# Side-chain changes in a minibinder against a Ralstonia LprI-like domain

The target was a lysozyme inhibitor LprI-like N-terminal domain-containing protein from Ralstonia, possibly just one domain of it. The site combined a helix-and-loop patch with the C-terminal end of the sequence, and the ligand was a 76-residue minibinder. All structures and binding effects here were computed, not measured, and could be mistaken.

Target sequence: MTECLDRSLKDGAVHGDAYCYAAESERLDKEVEVLFAEKLRQLDSLPKALAVSKELQREVRHNFTEAQAHWTAYRDAACRFEGDSNLGTGRPRAYSSCRIELDKRRIADLEASGF

Starting binder: NETNKMIVEFLQKMYKKYKKYKKRVSPGSPALLSKRSNLRTMLTAGLKTVEADHKKAPSPESASNIATLKSMLKDL

The two are predicted to dock like this:
Amino acid sequence: MTECLDRSLKDGAVHGDAYCYAAESERLDKEVEVLFAEKLRQLDSLPKALAVSKELQREVRHNFTEAQAHWTAYRDAACRFEGDSNLGTGRPRAYSSCRIELDKRRIADLEASGF
Amino acid sequence: NETNKMIVEFLQKMYKKYKKYKKRVSPGSPALLSKRSNLRTMLTAGLKTVEADHKKAPSPESASNIATLKSMLKDL
Repeated sequence: MTECLDRSLKDGAVHGDAYCYAAESERLDKEVEVLFAEKLRQLDSLPKALAVSKELQREVRHNFTEAQAHWTAYRDAACRFEGDSNLGTGRPRAYSSCRIELDKRRIADLEASGF
Repeated sequence: NETNKMIVEFLQKMYKKYKKYKKRVSPGSPALLSKRSNLRTMLTAGLKTVEADHKKAPSPESASNIATLKSMLKDL
């Protein structure tokens, strides 16, 4: 992102820096999805000898998937509010900056999960 | 034994991820302690399984698997 922002300043902000924030937010959106899928595959790969029970494993899997869905809905709504409530010309940057920060936090939380 | 191979490979992958995460966080991190506790539980269960199979049918492979799991438990 730093290189994109530097290029935008050199071009005299012809397109503004909103493209830089949008591109970074899209990259991080995908990183969240990749990490979530990797954790889900790890859970699904648990050998039967190490599992407590199929019922508990199904419940854990359900709760993990549901938490991700609710978090995604929260991110989308919260960042839409940040963008819409911006009274100036910074709406797209505010939207994308919100997503960047929430995505970074979610990546850290997923990495910190106990599995 | 294919089942034991799967157990050891899964635990080695989890151990590598744990070590990578440990380098990025403080030693007292609650998340690190939780990961270590979960991994200790799984390594203990895996070792018990492999040791039982070794006792029934000793082999160089099962001895190697036991040594690998014990080494990871000791280093945890």

The target's patch comprised Lys39, Gln42, Ser45, Leu46, Pro47, Ala49 and Leu50, and its tail ran from Glu111 to Phe115. The binder approached both with two helices. Each variant was compared with its parent, the best design up to that point.

## Helix 1 and the edge of helix 2

According to the structural model, p.Phe10Leu + p.Tyr21Arg + p.Ala45Pro sharply decreased binding. The binder's Phe10 had covered target Ser45, Leu46, Pro47 and Leu50, while its Tyr21 lay against target Glu111 and Ala112. The variant could not be placed reliably. Losing both rings could have been responsible, as could putting proline in helix 2.

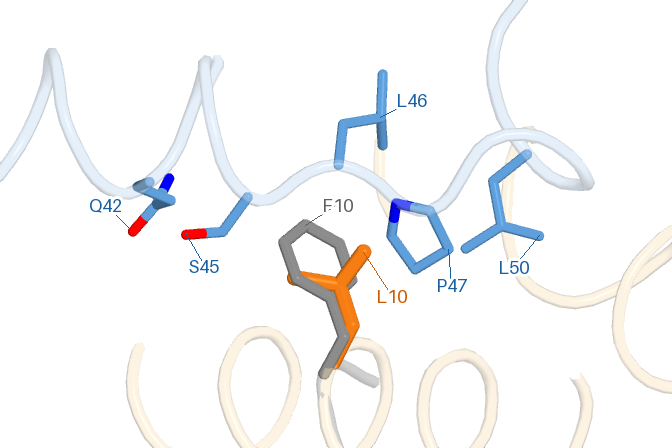
p.Phe10Leu overlaid on the parent's pose near target Leu46, Pro47 and Leu50, with the old side chain gray, the new one orange and target residues blue. Only one of the repeated predictions is pictured each time, with dashes for its possible hydrogen bonds; the text counts only contacts that most of the models share.

Checked in silico, p.Tyr21Met + p.Arg24Ile + p.Ala45Met looked like a major downgrade. No convincing complex emerged. Besides losing its Tyr21 ring, the binder gave up the salt bridge from Arg24 to target Glu111, which isoleucine cannot make. Its Ala45 had only grazed target Leu50.

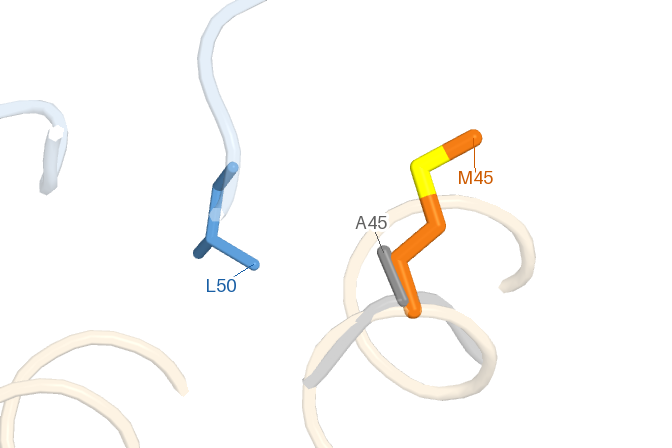
p.Ala45Met overlaid on the parent's pose beside target Leu50.

For p.Ile7Val + p.Tyr21Leu + p.Arg24Thr, predicted binding was much lower. The binder's Ile7 had rested on target Pro47 and Ala49. Valine was a modest trim there, whereas the other substitutions again removed the ring and charge facing target Glu111. With the pose uncertain, their effects could not be separated.

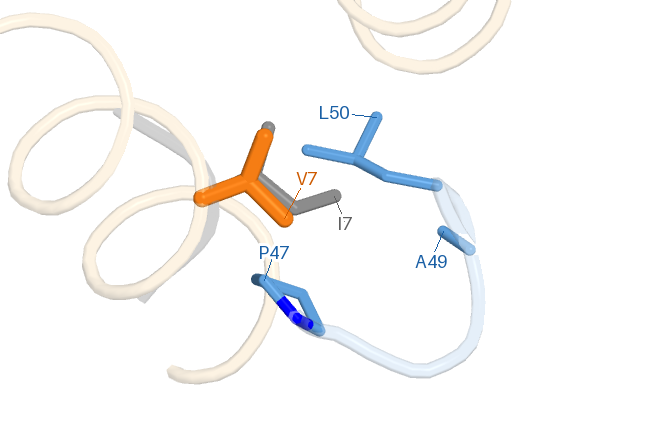
p.Ile7Val overlaid on the parent's pose near target Pro47, Ala49 and Leu50.

In the model, p.Lys17Gln + p.Gly46Val greatly weakened binding. The binder's Lys17 had hydrogen-bonded to target Gln42, and its Gly46 had skimmed target Leu50. No dependable arrangement was found. Glutamine can still hydrogen-bond, so one possibility was that branched valine fitted poorly into glycine's space.

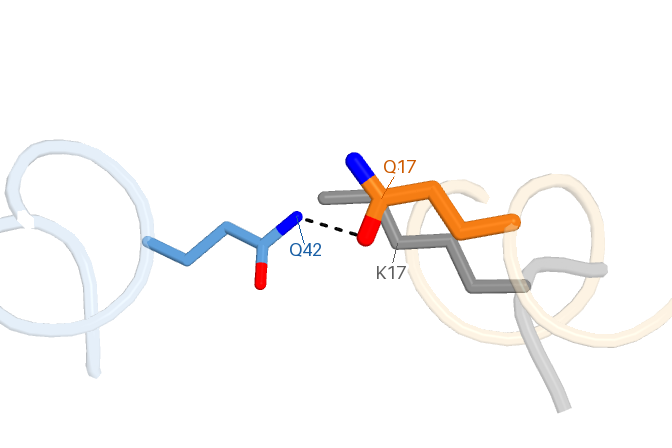
p.Lys17Gln with target Gln42.

The computed result for p.Ile7Leu + p.Tyr21Met was a downgrade. Binder Leu7 kept target Pro47 but traded Ala49 for Leu50, and binder Met21 reached target Ala112 without touching Glu111. The binder's Met42 gained target Leu50, but its Phe10 lost target Ser45 and its Lys35 lost a hydrogen bond to the target's Ser113 backbone. Methionine seemed an incomplete substitute for the broad ring.

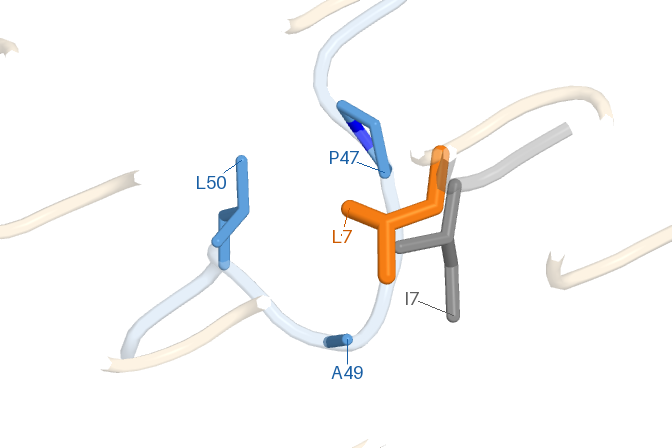
p.Ile7Leu with target Pro47, Ala49 and Leu50.

## The middle of the interface

For p.Lys17Thr + p.Ala31Gly, predicted binding was higher, and this variant became the parent. Binder Thr17 gave up the hydrogen bond to target Gln42 and only brushed Phe115, while binder Gly31 kept little of alanine's contact with target Ala112. However, the binder's Lys35 gained a hydrogen bond to the target's Phe115 backbone. The smaller side chains may have let the tail settle more favorably.

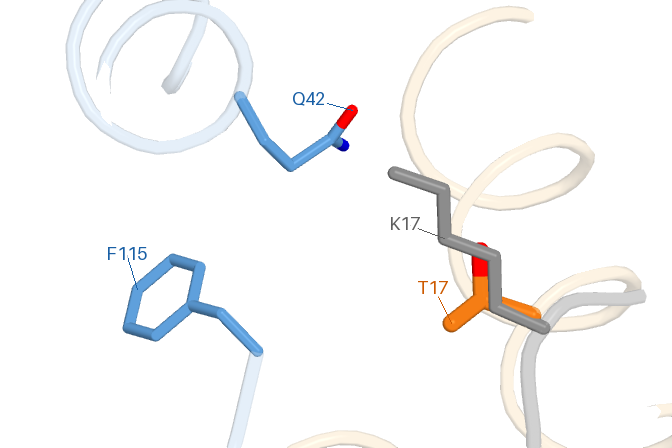
p.Lys17Thr with target Gln42 and Phe115.

According to the model, p.Lys13Ile + p.Met14Ala decreased binding. Binder position 13 made no lasting contact as either residue. The binder's Met14 had touched target Gln42 and Phe115, and alanine reached neither, making the lost nonpolar bulk the likelier cause.

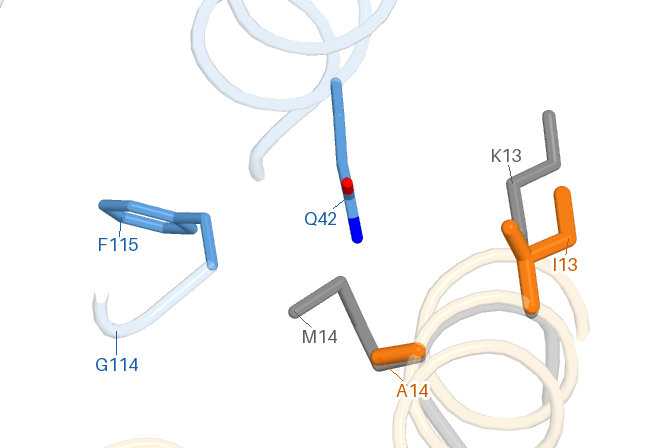
p.Met14Ala and p.Lys13Ile with target Gln42, Gly114 and Phe115.

Tested in silico, p.Ile7Met + p.Phe10Met looked like a steep downgrade. The binder's Ile7 and Phe10 had together covered the target's stretch around Pro47 and Leu50, and the variant had no clear docking position. Methionine retained their greasy character, suggesting that shape and rigidity mattered too.

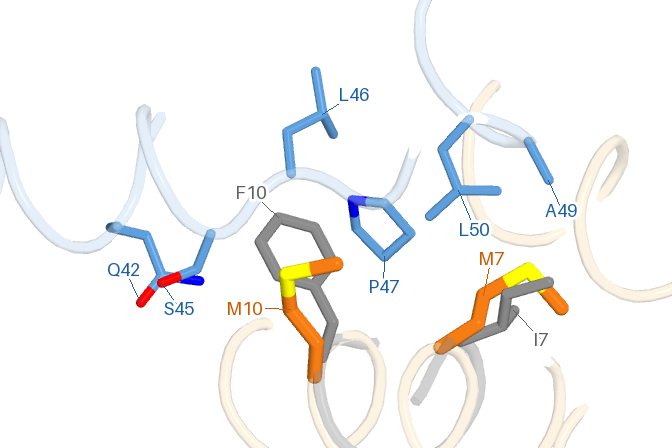
p.Phe10Met and p.Ile7Met overlaid on the parent's pose near target Leu46, Pro47 and Leu50.

For p.Phe10Ala + p.Lys35Phe, expected binding was far lower, with no trustworthy pose. Alanine removed the binder's ring from the target's Pro47 patch. Meanwhile, phenylalanine could not replace the hydrogen bonds from binder Lys35 to the backbone of target Glu111, Ser113 and Phe115, although it removed a positive charge near target Lys39.

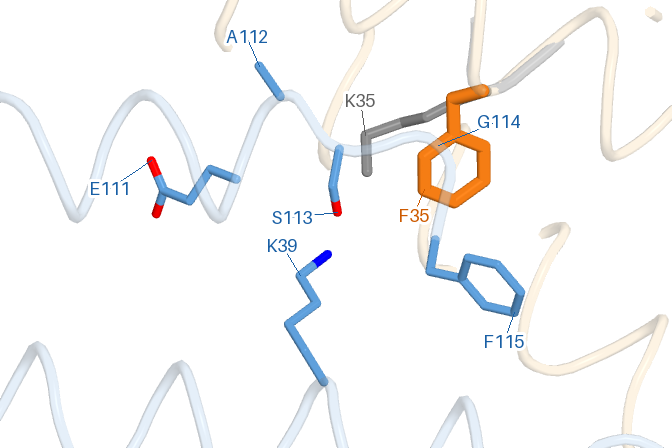
p.Lys35Phe overlaid on the parent's pose near target Lys39, Glu111, Ser113 and Phe115.

The model had p.Gly31Lys + p.Ser34Phe strongly reducing binding. The binder's Gly31 and Ser34 had sat at the fringe of target Ala112 and Gly114, respectively. The variant's placement was unresolved, but two large side chains could plausibly have crowded the tail.

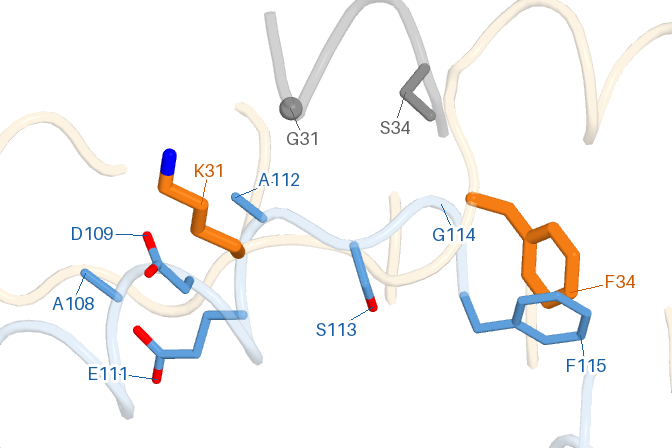
p.Ser34Phe and p.Gly31Lys overlaid on the parent's pose near target Ala112, Ser113 and Gly114.

Computationally, p.Phe10Ala + p.Lys13Gln looked like a severe downgrade, and it produced no credible complex. The binder's Lys13 had no persistent contact to lose, so suspicion fell on position 10, where a methyl group could hardly span target Ser45, Leu46, Pro47 and Leu50.

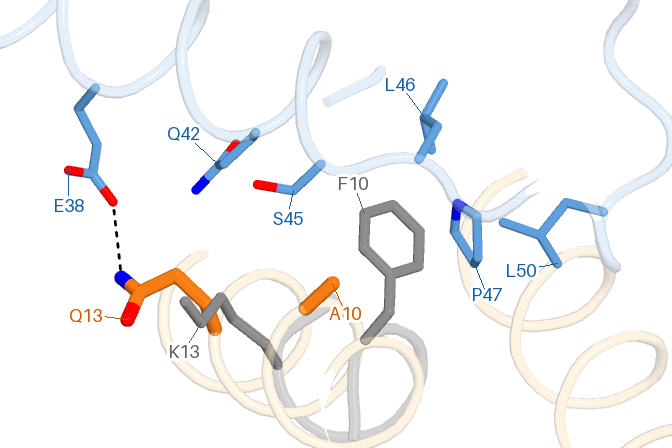
p.Phe10Ala and p.Lys13Gln with target Gln42, Leu46, Pro47 and Leu50.

## Contacts along the target's tail

For p.Tyr21Val + p.Gly46Pro + p.Thr49Leu, modelled binding was much lower, and the pose was indeterminate. Valine offered less surface than the binder's Tyr21 had presented to target Glu111 and Ala112. Binder Gly46 and Thr49 had been marginal contacts for target Leu50 and Ala49, though proline could also have distorted helix 2.

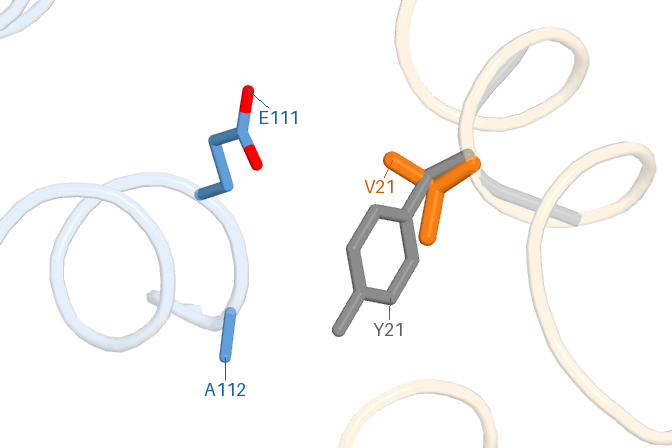
p.Tyr21Val overlaid on the parent's pose near target Glu111 and Ala112.

According to the model, p.Met14Lys + p.Tyr21Leu cut binding drastically. It put a charge where the binder's Met14 had met target Gln42 and Phe115, and again removed the ring beside target Ala112. Either could have explained why no reliable complex was predicted.

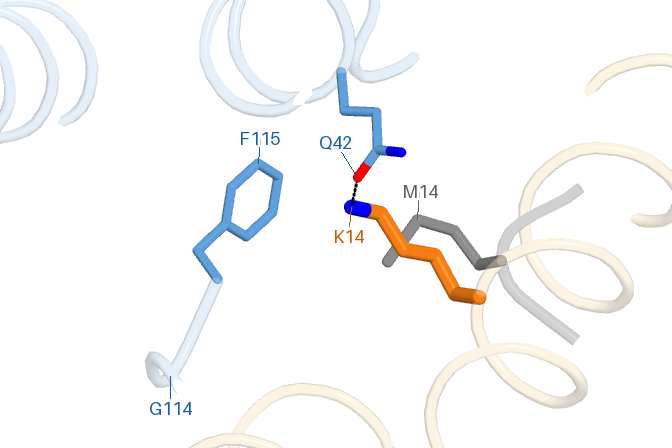
p.Met14Lys with target Gln42, Gly114 and Phe115.

Run in silico, p.Tyr21Lys + p.Arg24Ile + p.Lys35Arg looked like a large downgrade, with no settled pose. Lysine at binder position 21 evidently did not compensate for losing the ring and salt bridge at target Glu111. Arginine kept the charge at binder position 35, but its wide head may have suited the tail's backbone less well.

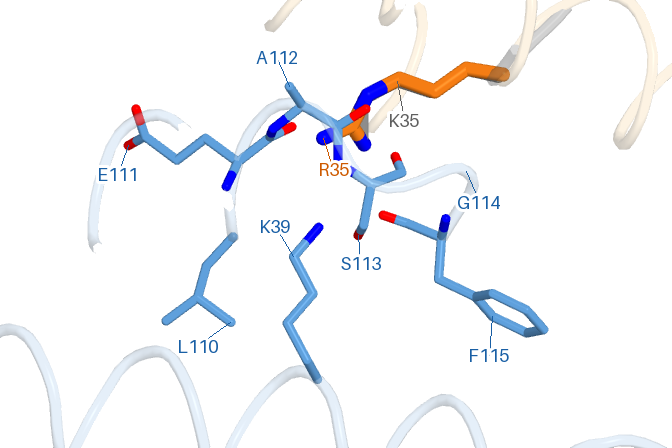
p.Lys35Arg overlaid on the parent's pose near target Lys39, Glu111, Ser113 and Phe115.

For p.Phe10Tyr + p.Lys35Gln, predicted binding was lower. Binder Tyr10 kept phenylalanine's contacts and added target Gln42. Binder Gln35, however, hydrogen-bonded to the target's Ala112 backbone in place of Glu111, Ser113 and Phe115. The binder's Met14 also lost target Gln42 and its Tyr21 lost target Glu111, while its Met42 gained target Leu50. Lysine's grip on the tail seemed worth its proximity to target Lys39.

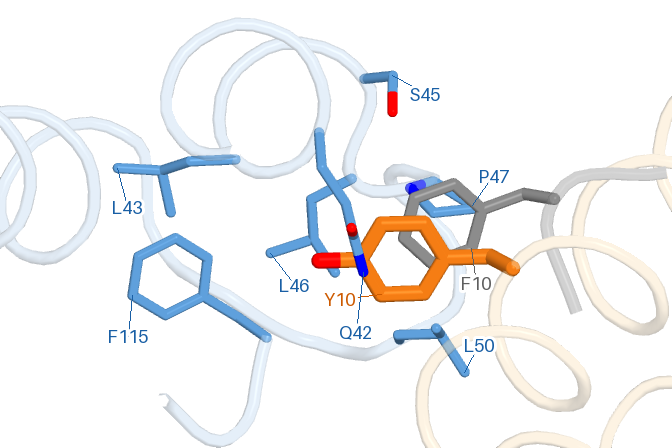
p.Phe10Tyr with target Gln42, Ser45, Leu46, Pro47 and Leu50.

## Around the target's Leu46 and Pro47

In the structural model, p.Met6Arg + p.Phe10Leu decreased binding heavily and left the binder's position uncertain. Its Met6 had only skirted target Pro47. Arginine brought charge to that nonpolar edge, while leucine lacked the flat aromatic face that often suits a proline ring.

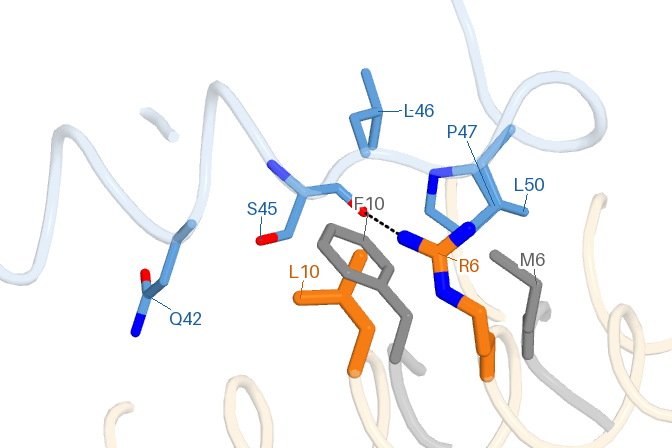
p.Phe10Leu and p.Met6Arg with target Leu46, Pro47 and Leu50.

Checked in silico, p.Met6Ala + p.Met42Leu looked like an upgrade, and both substitutions were carried forward. Binder Ala6 stayed peripheral to target Pro47. Binder Leu42 sat firmly against target Leu46, which methionine had merely brushed. That nonpolar fit may have outweighed the binder's Phe10 losing target Leu50 and its Met14 losing target Gln42, though neither substitution was tested alone.

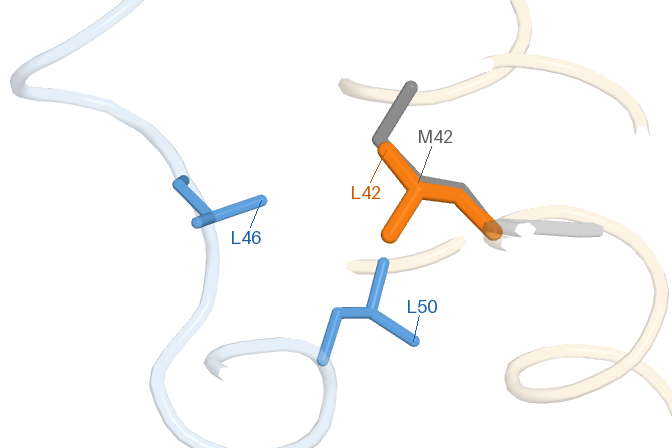
p.Met42Leu with target Leu46 and Leu50.

For p.Lys13Arg + p.Gly31Ala + p.Asn38Gln, computed binding was far lower. Binder Arg13 loosened the contact that Lys13 had by then formed with target Gln42, and binder Gln38 lost asparagine's hydrogen bond to the target's Gly114 backbone, perhaps through being too long. The binder's Lys35 and Leu42 also slipped off target Gly114 and Leu46, respectively. Restored contacts from binder Ala31 to target Ala112 and binder Phe10 to target Leu50 did not make up the difference.

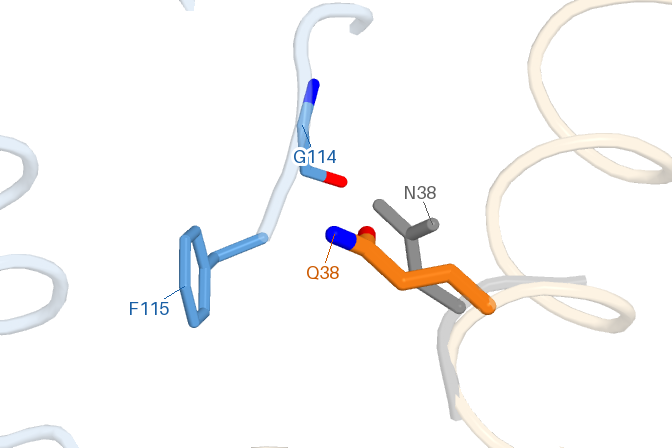
p.Asn38Gln with target Gly114 and Phe115.

According to the model, p.Ile7Val + p.Phe10Tyr + p.Arg24Lys increased binding, and the variant replaced its parent. Binder Val7 retained target Pro47 and Leu50, and binder Lys24 retained the salt bridge to target Glu111. Binder Tyr10 preserved the ring's contacts and added a hydrogen bond to the target's Gln42 backbone, a plausible source of the gain. Valine and tyrosine had each appeared in a losing variant, which suggested that the accompanying substitutions had mattered there.

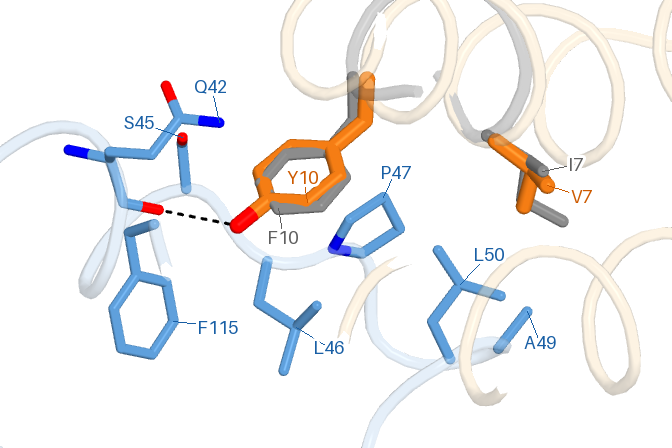
p.Phe10Tyr and p.Ile7Val with target Gln42, Leu46, Pro47 and Leu50.

## The whole interface

The best design carried p.Met6Ala + p.Ile7Val + p.Phe10Tyr + p.Lys17Thr + p.Arg24Lys + p.Ala31Gly + p.Met42Leu. Its predicted binding was far better than that of the starting design, and its interface was modelled with confidence.

Final binder: NETNKAVVEYLQKMYKTYKKYKKKVSPGSPGLLSKRSNLRTLLTAGLKTVEADHKKAPSPESASNIATLKSMLKDL

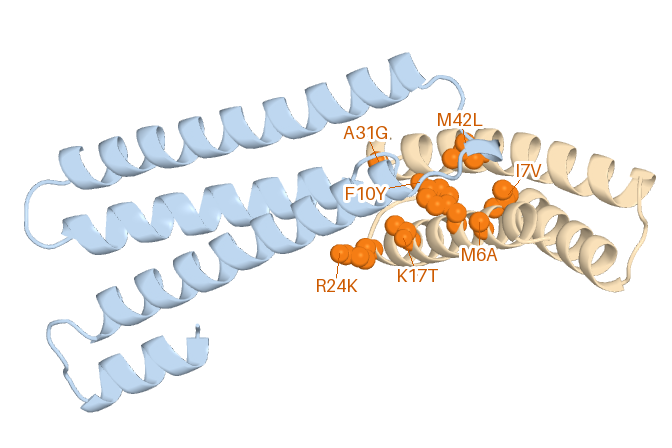
The whole final complex, with the target pale blue, the binder pale orange and side chains that differ from the start shown as orange spheres.

At the target's patch, the predictions favored an aromatic ring at binder position 10, with tyrosine also able to hydrogen-bond to the target's Gln42 backbone. Around it they favored branched nonpolar residues: binder Val7 against target Pro47 and Leu50, binder Leu11 against target Leu50, and binder Leu42 against target Leu46.

At the tail, they favored binder Tyr21 against target Glu111 and Ala112, a positive side chain at binder position 24 for target Glu111, and binder Lys35 and Asn38 as hydrogen-bond donors to the target's backbone. Small residues were accommodated at binder positions 6, 17 and 31.

On the binder, the predictions argued against nonaromatic residues at 10 or 21, neutral residues at 24, replacing Met14, Lys35 or Asn38, adding bulk at 31 or 34, and putting proline in helix 2. Every variant combined substitutions, so these preferences remained inferences, best supported at positions 10 and 21.